User: The target is a YopX protein domain-containing protein from Bacteroidales: MANPQEASVKDFDLKKEICFDSIIIKLYDVPTKCKCNRNIVGENEKGELIWQIRDVNPSLDSPFTDIVYVDHEKIIAHNWLGADYYINIRTGIMQIVNRDSRLW

The starting binder is a nanobody: QLQLVESGGGLVQAGGSLRLSCTASGRAFLMGWFRQGPGKEREFVASITWSGGRTYYADSVKGRFTISRDNAKNTLYLQMNSLKSEDTAVYYCAKITNLISTSSGTYYYYVDVWGKGTRVTVSS

Co-folded model of the target and the binder:
């Protein structure tokens, strides 16, 4: 039983990789003719999938465009539409960055 | 607390080979080699994960240098072949907290522990 989401993202070009504490986090570059909002995975050093990012807004074409290391627990991911998410390094669970702290 | 001691540096002619060793006092998941040439900033050379399932190399050494480790001996190695004068540097063993690899070939890194370094001089 193939997992087409895992195979689909691995067909894309690797854009960025963070190696940290037994986890390798990969950001794939999604071509403009493809829709994939799940373009971040976490793998072990043998390349086995541990987690893949959830598609939190499937009605939008908003792949992630960057990942940034924060600390031993989390990274920040930026999507194409400018939203930021904390991502737990070990589980891939997402939390939107609180926009209320930017009160203008 | 973790201590890293490099050895194996020396003077070698261009085109020659040299093998560096680094003995660690404990275990580290991600270890690597860095170097600092005369008048230059310290730069990434190579790194390796615990099982060796992943290795990373700077473009300038790819195909010439091989990183490896022997976890039973807590020892990290760098085999340097086809040495060039630009490889002249102090080489440092390091425990890397995280390594960021980009498609452009640029590496960003955070290092927890540095070794004291071993000098490699490549004569032309």
């Amino acid at each position: 039983m193939a997992n087409p989401q895992e195979a689909s993202v691995k067909d894309f070009d690797l854009k960025k990789e963070i190696c940290f504490d037994s986890i390798i986090i990969k950001l794939y570059d999604v071509p403009t003719k493809c829709k994939c909002n799940r373009n971040i995975v976490g793998e072990n050093e043998k390349g086995e999938l541990i987690w893949q990012i959830r598609d939190v807004n499937p009605s939008l074409d908003s792949p992630f465009t960057d990942i940034v290391y924060v600390d031993h627990e989390k990274i920040i991911a930026h999507n194409w539409l400018g939203a930021d998410y904390y991502i737990n390094i070990r589980t891939g669970i997402m939390q939107i960055v609180n926009r209320d702290s930017r009160l203008w | 607390q973790l201590q890293l001691v490099e050895s194996g540096g020396g003077l070698v002619q261009a085109g020659g080979s040299l093998r560096l060793s680094c003995t660690a006092s404990g275990r580290a998941f991600l270890m690597g080699w860095f170097r600092q040439g005369p008048g230059k900033e310290r730069e990434f050379v190579a790194s390796i994960t615990w099982s060796g399932g992943r290795t990373y190399y700077a473009d300038s050494v790819k195909g010439r240098f091989t990183i490896s480790r022997d976890n039973a001996k807590n020892t990290l190695y760098l085999q340097m072949n086809s040495l060039k004068s630009e490889d002249t540097a102090v080489y440092y063993c390091a425990k890397i907290t995280n390594l960021i690899s980009t498609s452009s070939g640029t590496y960003y890194y955070y290092v927890d522990v540095w070794g004291k370094g071993t000098r490699v001089t490549v004569s032309s």

Where do they meet?

Model: Every structure and binding outcome here is computed, and none is measured. Numbering is sequential along each chain, without an antibody scheme.

Binder residues Leu99, Ser101 and Ser103 pair backbone to backbone with a target strand at Cys19, Glu17 and Lys15. Binder Arg54 and Tyr56 also engage Glu17, while binder Thr49 and Ser51 hydrogen-bond to Glu45 in a target loop. Each design is compared with its parent, the best so far.

User: By your best estimate, do leucine in place of binder Arg54, aspartate in place of Leu99, arginine in place of Ser101 and isoleucine in place of Tyr110 strengthen, weaken or preserve binding?

Model: They weaken it greatly, by this estimate. No reliable pose emerges. Losing Arg54's salt bridges to target Glu17 and Glu43 may contribute, but no substitution is isolated.

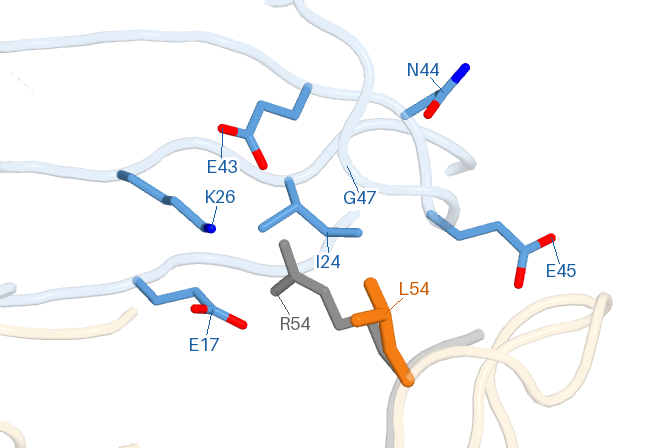
Leucine (orange) in place of Arg54 (gray), overlaid on the parent's pose, with target residues including Glu17 and Glu43 in blue. Each close-up shows one of several predicted models, with close polar atoms joined by dashes; the description keeps to bonds found in a majority of the models.

User: Do serines in place of Thr49 and Arg54, with prolines in place of Leu99 and Ser101, improve or worsen binding?

Model: They worsen predicted binding sharply, leaving no dependable pose. Proline lacks a backbone amide hydrogen, so it plausibly disrupts pairing with target Cys19 and Glu17, though the serines may also matter.

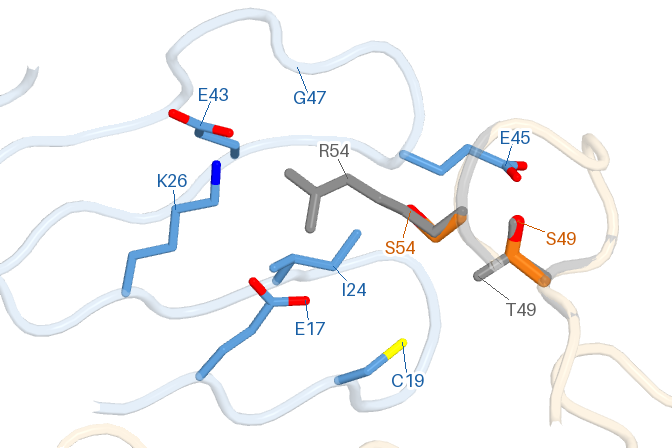
Serines in place of Thr49 and Arg54, overlaid on the parent's pose near target Glu17 and Glu45.

User: What is the expected outcome of lysine in place of Phe29?

Model: Probably diminished binding. The ring rests against target Asp21, Ser22 and Glu45, whereas lysine touches only Asp21, suggesting that its charge cannot replace a broad surface. Binder Arg54 also loses its salt bridge to target Glu43.

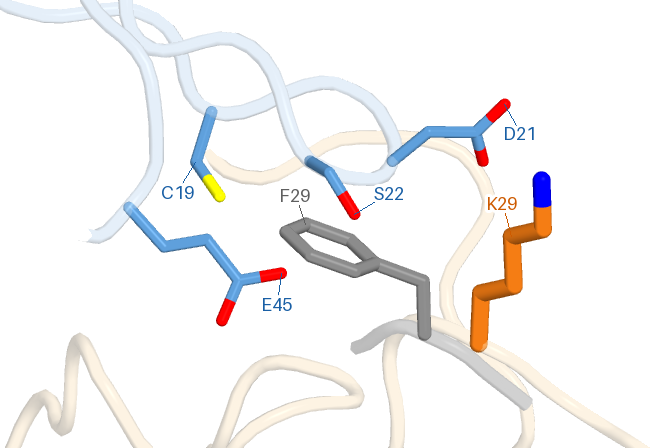
Lysine in place of Phe29, beside target Asp21, Ser22 and Glu45.

User: Would you estimate that phenylalanine in place of Asn98 strengthens, weakens or preserves binding?

Model: Strengthens, by this estimate, and this becomes the parent. Both residues contact target Phe20 and Tyr69, but a nonpolar ring probably suits those aromatic neighbours better. Binder Arg54 trades its bridge to target Glu43 for contact with Glu45.

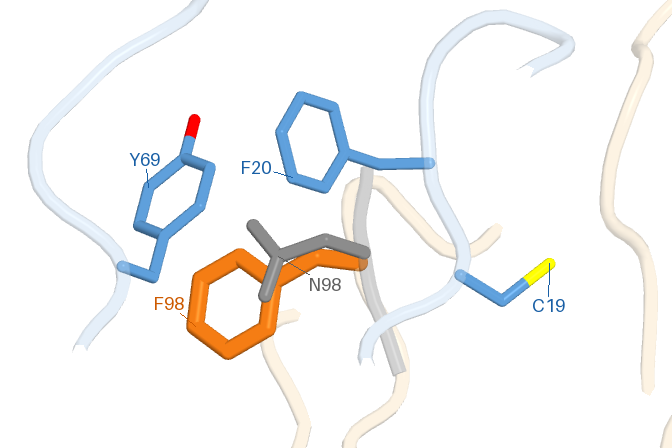
Phenylalanine in place of Asn98, beside target Phe20 and Tyr69.

User: Does tryptophan in place of Ile100 improve or worsen binding?

Model: It is predicted to worsen it severely. Isoleucine fits against target Lys16 and Ile18, while the tryptophan design has no trustworthy pose. The double ring may be too bulky beside the paired backbones.

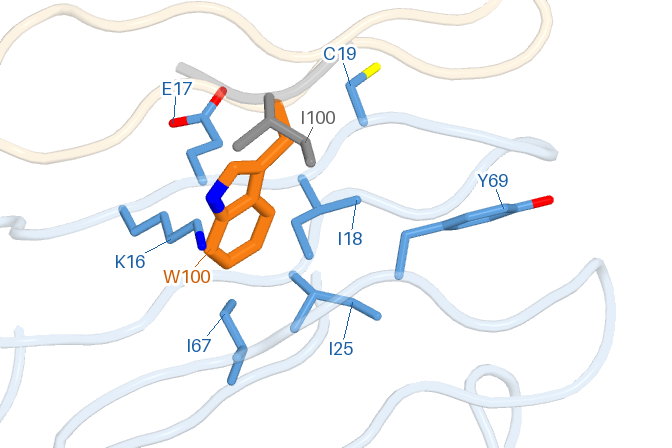
Tryptophan in place of Ile100, overlaid on the parent's pose near target Lys16 and Ile18.

User: What do you expect from valine in place of Ile100?

Model: Probably unchanged binding, so the parent stays. Valine still reaches target Lys16 and Ile18, so a smaller branched side chain seems sufficient. Binder Arg54 switches back from target Glu45 to Glu43.

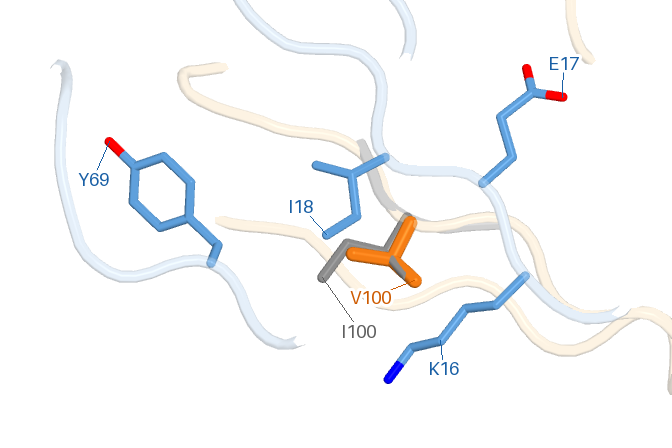
Valine in place of Ile100, beside target Lys16 and Ile18.

User: On this parent, what is your estimate for serines in place of Thr49 and Arg54, with prolines in place of Leu99 and Ser101?

Model: Much weaker predicted binding, again without a reliable pose. Binder Phe98 apparently cannot offset a combination that removes the arginine's charge and threatens the strand pairing.

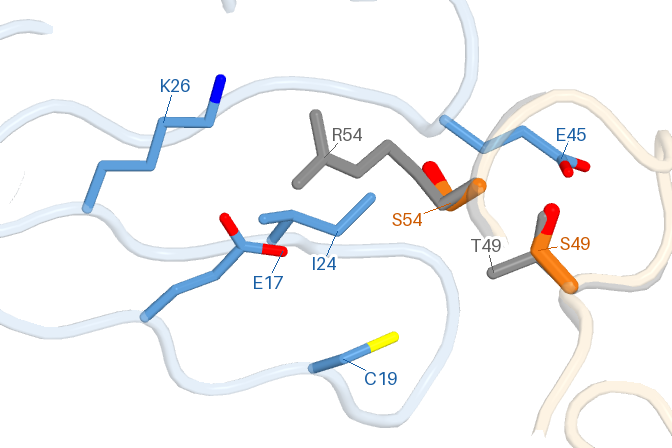
Serines in place of Thr49 and Arg54, overlaid on the parent's pose near target Glu17, Ile24 and Glu45.

User: Does histidine in place of Gly52 improve or worsen binding?

Model: Worsens it, in the prediction. Glycine only grazes target Glu45, whereas histidine bonds to it through the backbone and lies against it and Lys46. However, binder Ser51 loses a hydrogen bond to Glu45, and binder Arg54 loses contact with it. The loop may need glycine's flexibility.

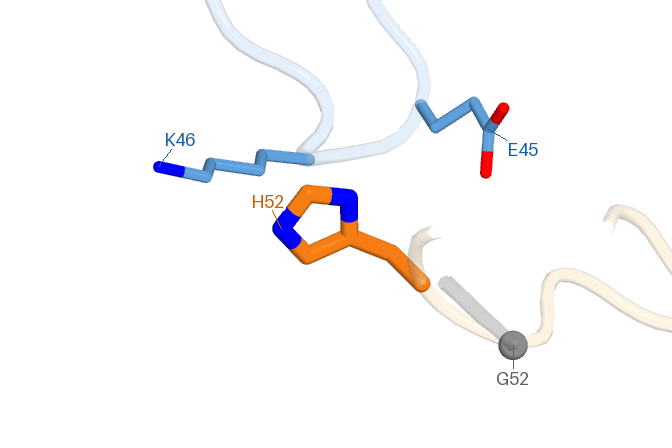
Histidine in place of Gly52, beside target Glu45 and Lys46.

User: What is expected from glycine in place of Trp50, valine in place of Ile100, and alanines in place of Gly53 and Ser101?

Model: Probably improved binding, and all four carry forward. Gly50 gains a backbone hydrogen bond to target Glu45, and Ala53 settles against that residue, which both positions previously only brushed. Positions 100 and 101 keep their strand contacts. Binder Phe29 loses target Ser22 and Glu45, and binder Phe98 loses target Phe20. A closer loop fit around Glu45 could explain the gain, but no single substitution can be credited.

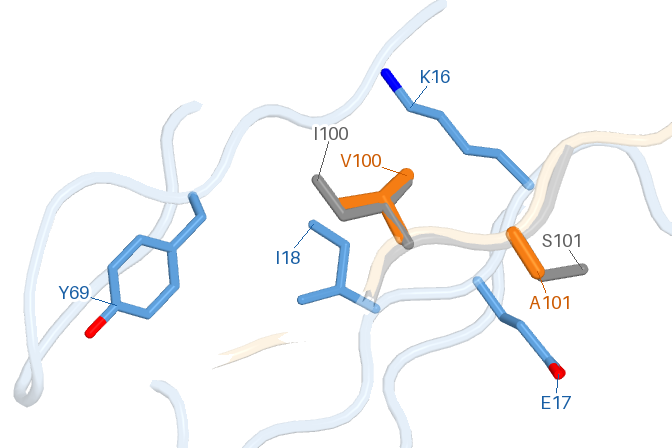
Valine in place of Ile100 and alanine in place of Ser101, beside target Lys16, Glu17 and Ile18.

User: Would proline in place of Thr97 strengthen, weaken or preserve binding?

Model: Weaken it, by this estimate. Threonine rests on target Phe20, while proline only skims Cys19, Phe20 and Asp21. Its rigid ring may distort the approach to the paired strand.

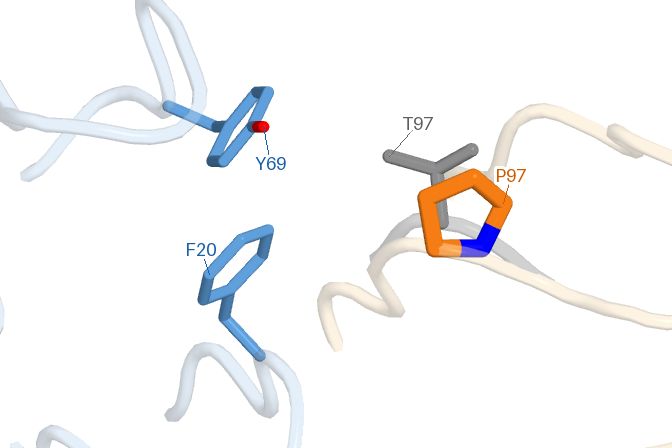
Proline in place of Thr97, near target Phe20 and Tyr69.

User: Does aspartate in place of Tyr108 improve or worsen binding?

Model: Neither; the prediction looks neutral, and the parent stays. Neither residue makes lasting contact with the target, which may explain the tolerance.

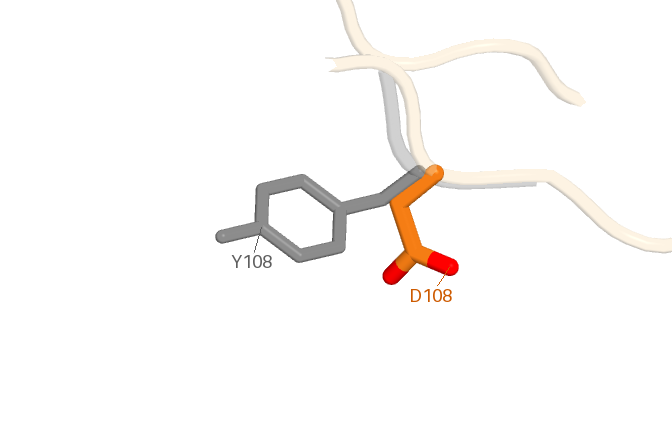
Aspartate in place of Tyr108, with no target residue close enough to draw.

User: What is expected from histidine in place of Arg54, phenylalanine in place of Tyr56, leucine in place of Thr97 and serine in place of Val100?

Model: Probably greatly diminished binding. Histidine keeps target Ile24 and gains Glu45 contacts, and leucine keeps target Phe20. But target Glu17 loses both a salt bridge and a hydrogen bond, and serine scarcely reaches target Lys16 and Ile18. These losses may add up.

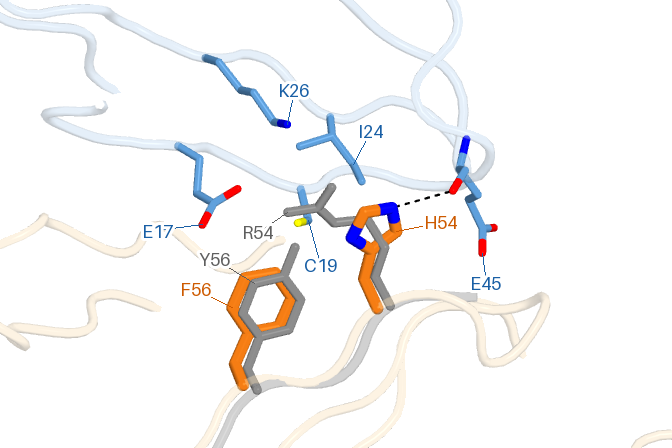
Histidine in place of Arg54 and phenylalanine in place of Tyr56, near target Glu17, Ile24 and Glu45.

User: What is your estimate for glutamine in place of Thr102?

Model: Predicted binding is preserved, and the parent is kept. Both polar side chains lean on target Lys16, and the extra length adds no evident benefit.

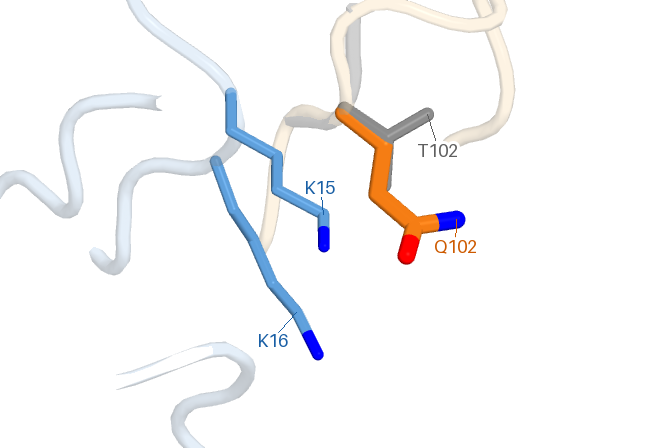
Glutamine in place of Thr102, beside target Lys15 and Lys16.

User: Does lysine in place of Tyr56 improve or worsen binding?

Model: Worsens it, as modelled. Lysine replaces the hydrogen bond to target Glu17 with a salt bridge, but gives up the ring's packing against Glu17 and Cys19. Binder Gly50 also loses its bond to target Glu45. The added charge seems poor compensation.

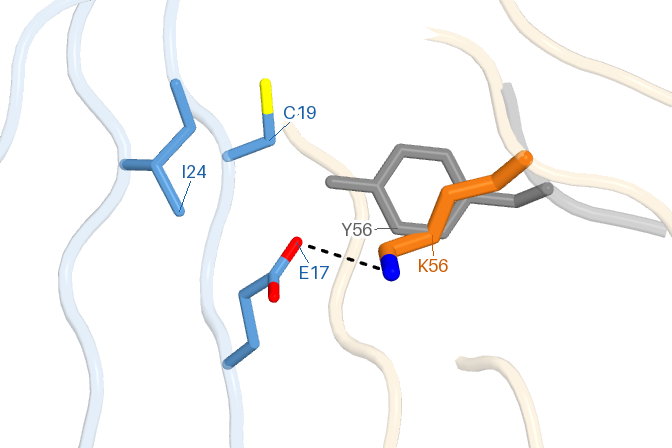
Lysine in place of Tyr56, near target Glu17 and Cys19.

User: What is the expected outcome of glycine in place of Tyr110?

Model: Probably improved binding, making this the parent. Neither residue touches the target consistently, so the contacts do not explain the gain.

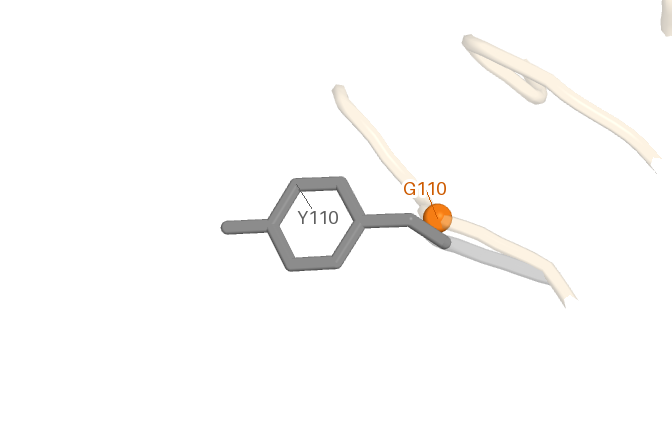
Glycine in place of Tyr110, with no target residue close enough to draw.

User: What is your estimate for tryptophan in place of Gly50, valine in place of Phe98, and serines in place of Arg54 and Ala101?

Model: Far weaker predicted binding. Position 54 loses its bridge to target Glu17 and its packing against Ile24. Binder positions 49, 50 and 53 lose interactions with target Glu45, although Ser51 gains one. Valine contacts target Phe20 and Tyr69, and Ser101 stays paired. The losses at the two glutamates are plausible causes, but cannot be separated.

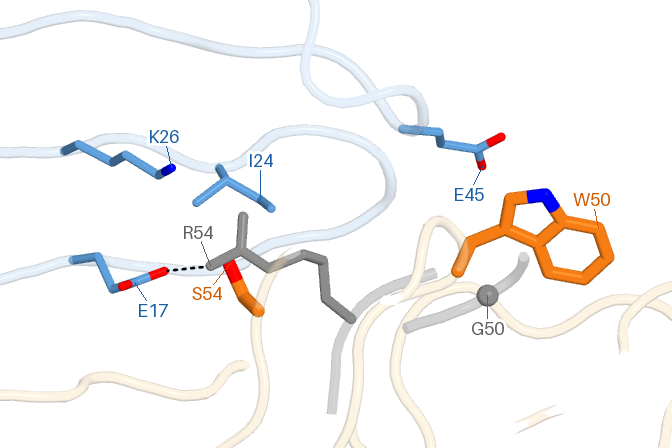
Serine in place of Arg54 and tryptophan in place of Gly50, near target Glu17, Ile24 and Glu45.

User: Does asparagine in place of Thr97 improve or worsen binding?

Model: Neither, by prediction, so threonine stays. In this parent it only brushes target Cys19, Phe20 and Asp21. Asparagine adds a hydrogen bond to target Tyr69, perhaps worth little more than the bonds to water it replaces.

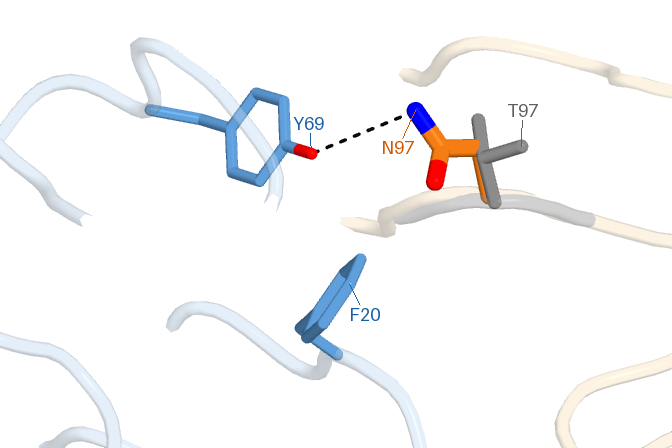
Asparagine in place of Thr97, near target Phe20 and Tyr69.

User: What is expected from leucine in place of Phe29, glycine in place of Ser51, alanine in place of Tyr56 and tryptophan in place of Leu99?

Model: Probably much diminished binding. Leucine keeps target Asp21, tryptophan stays paired while adding packing against target Glu17 and Cys19, and binder Gly52 and Ala53 gain backbone bonds to target Glu45. Losing Tyr56's contacts with Glu17 and Ser51's side-chain bond to Glu45 may outweigh those gains.

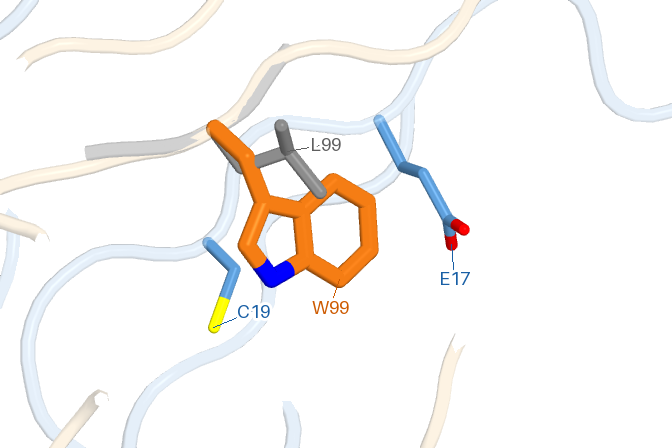
Tryptophan in place of Leu99, beside target Glu17 and Cys19.

User: Would phenylalanine in place of Tyr56 strengthen, weaken or preserve binding?

Model: Preserve it, by this estimate, and the parent stays. The ring gives up its hydrogen bond and packing with target Glu17 and rests on Cys19, while binder Ser103 loses one bond to target Lys15. Given the lysine result, the ring seems more important than the hydroxyl.

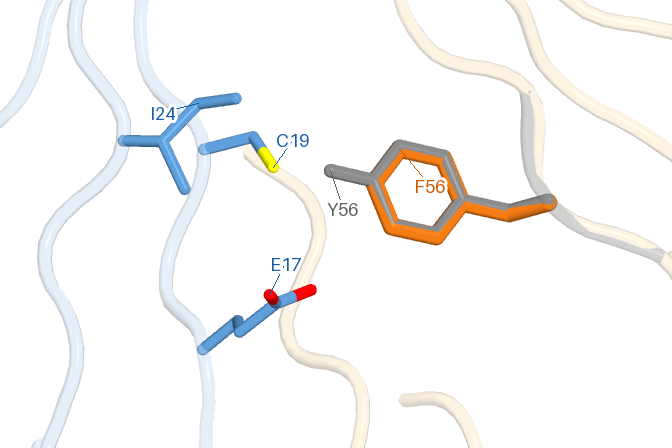
Phenylalanine in place of Tyr56, near target Glu17 and Cys19.

User: Which design is best overall?

Model: This one, with a confidently modelled interface and far better predicted binding than the start: QLQLVESGGGLVQAGGSLRLSCTASGRAFLMGWFRQGPGKEREFVASITGSGARTYYADSVKGRFTISRDNAKNTLYLQMNSLKSEDTAVYYCAKITFLVATSSGTYYYGVDVWGKGTRVTVSS

It carries glycines in place of Trp50 and Tyr110, alanines in place of Gly53 and Ser101, phenylalanine in place of Asn98 and valine in place of Ile100.

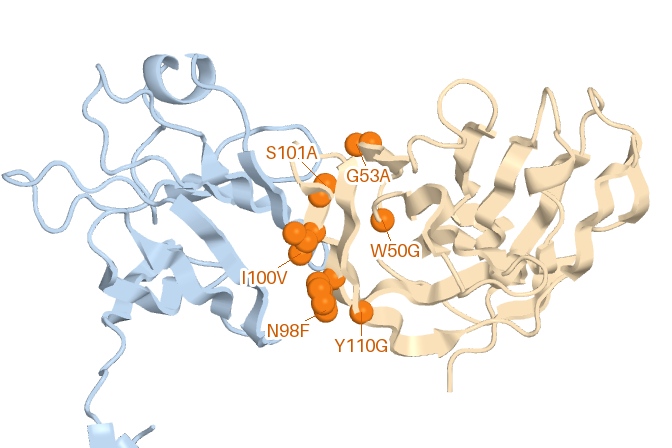
The final complex, with the target pale blue, the binder pale orange and side chains that differ from the start as orange spheres.

User: What does this target want from a binder?

Model: The predictions favor backbone pairing from binder positions 99, 101 and 103 to target Cys19, Glu17 and Lys15. Alongside it, they favor isoleucine or valine at 100 against target Lys16 and Ile18, and aromatic rings at 98 by target Tyr69, at 56 by Glu17 and Cys19, and at 29 by Asp21.

The best design also keeps binder Arg54 bridged to target Glu17 and surrounds target Glu45 with small or hydroxyl-bearing residues at 49 to 53, though that evidence comes mostly from combined substitutions. Glycine at 110 is favored for unclear reasons.

The predictions argue against tryptophan at 100, histidine at 52, lysine at 29 or 56, and proline in or just before the pairing segment. An extra hydrogen bond or salt bridge does not by itself ensure better predicted binding.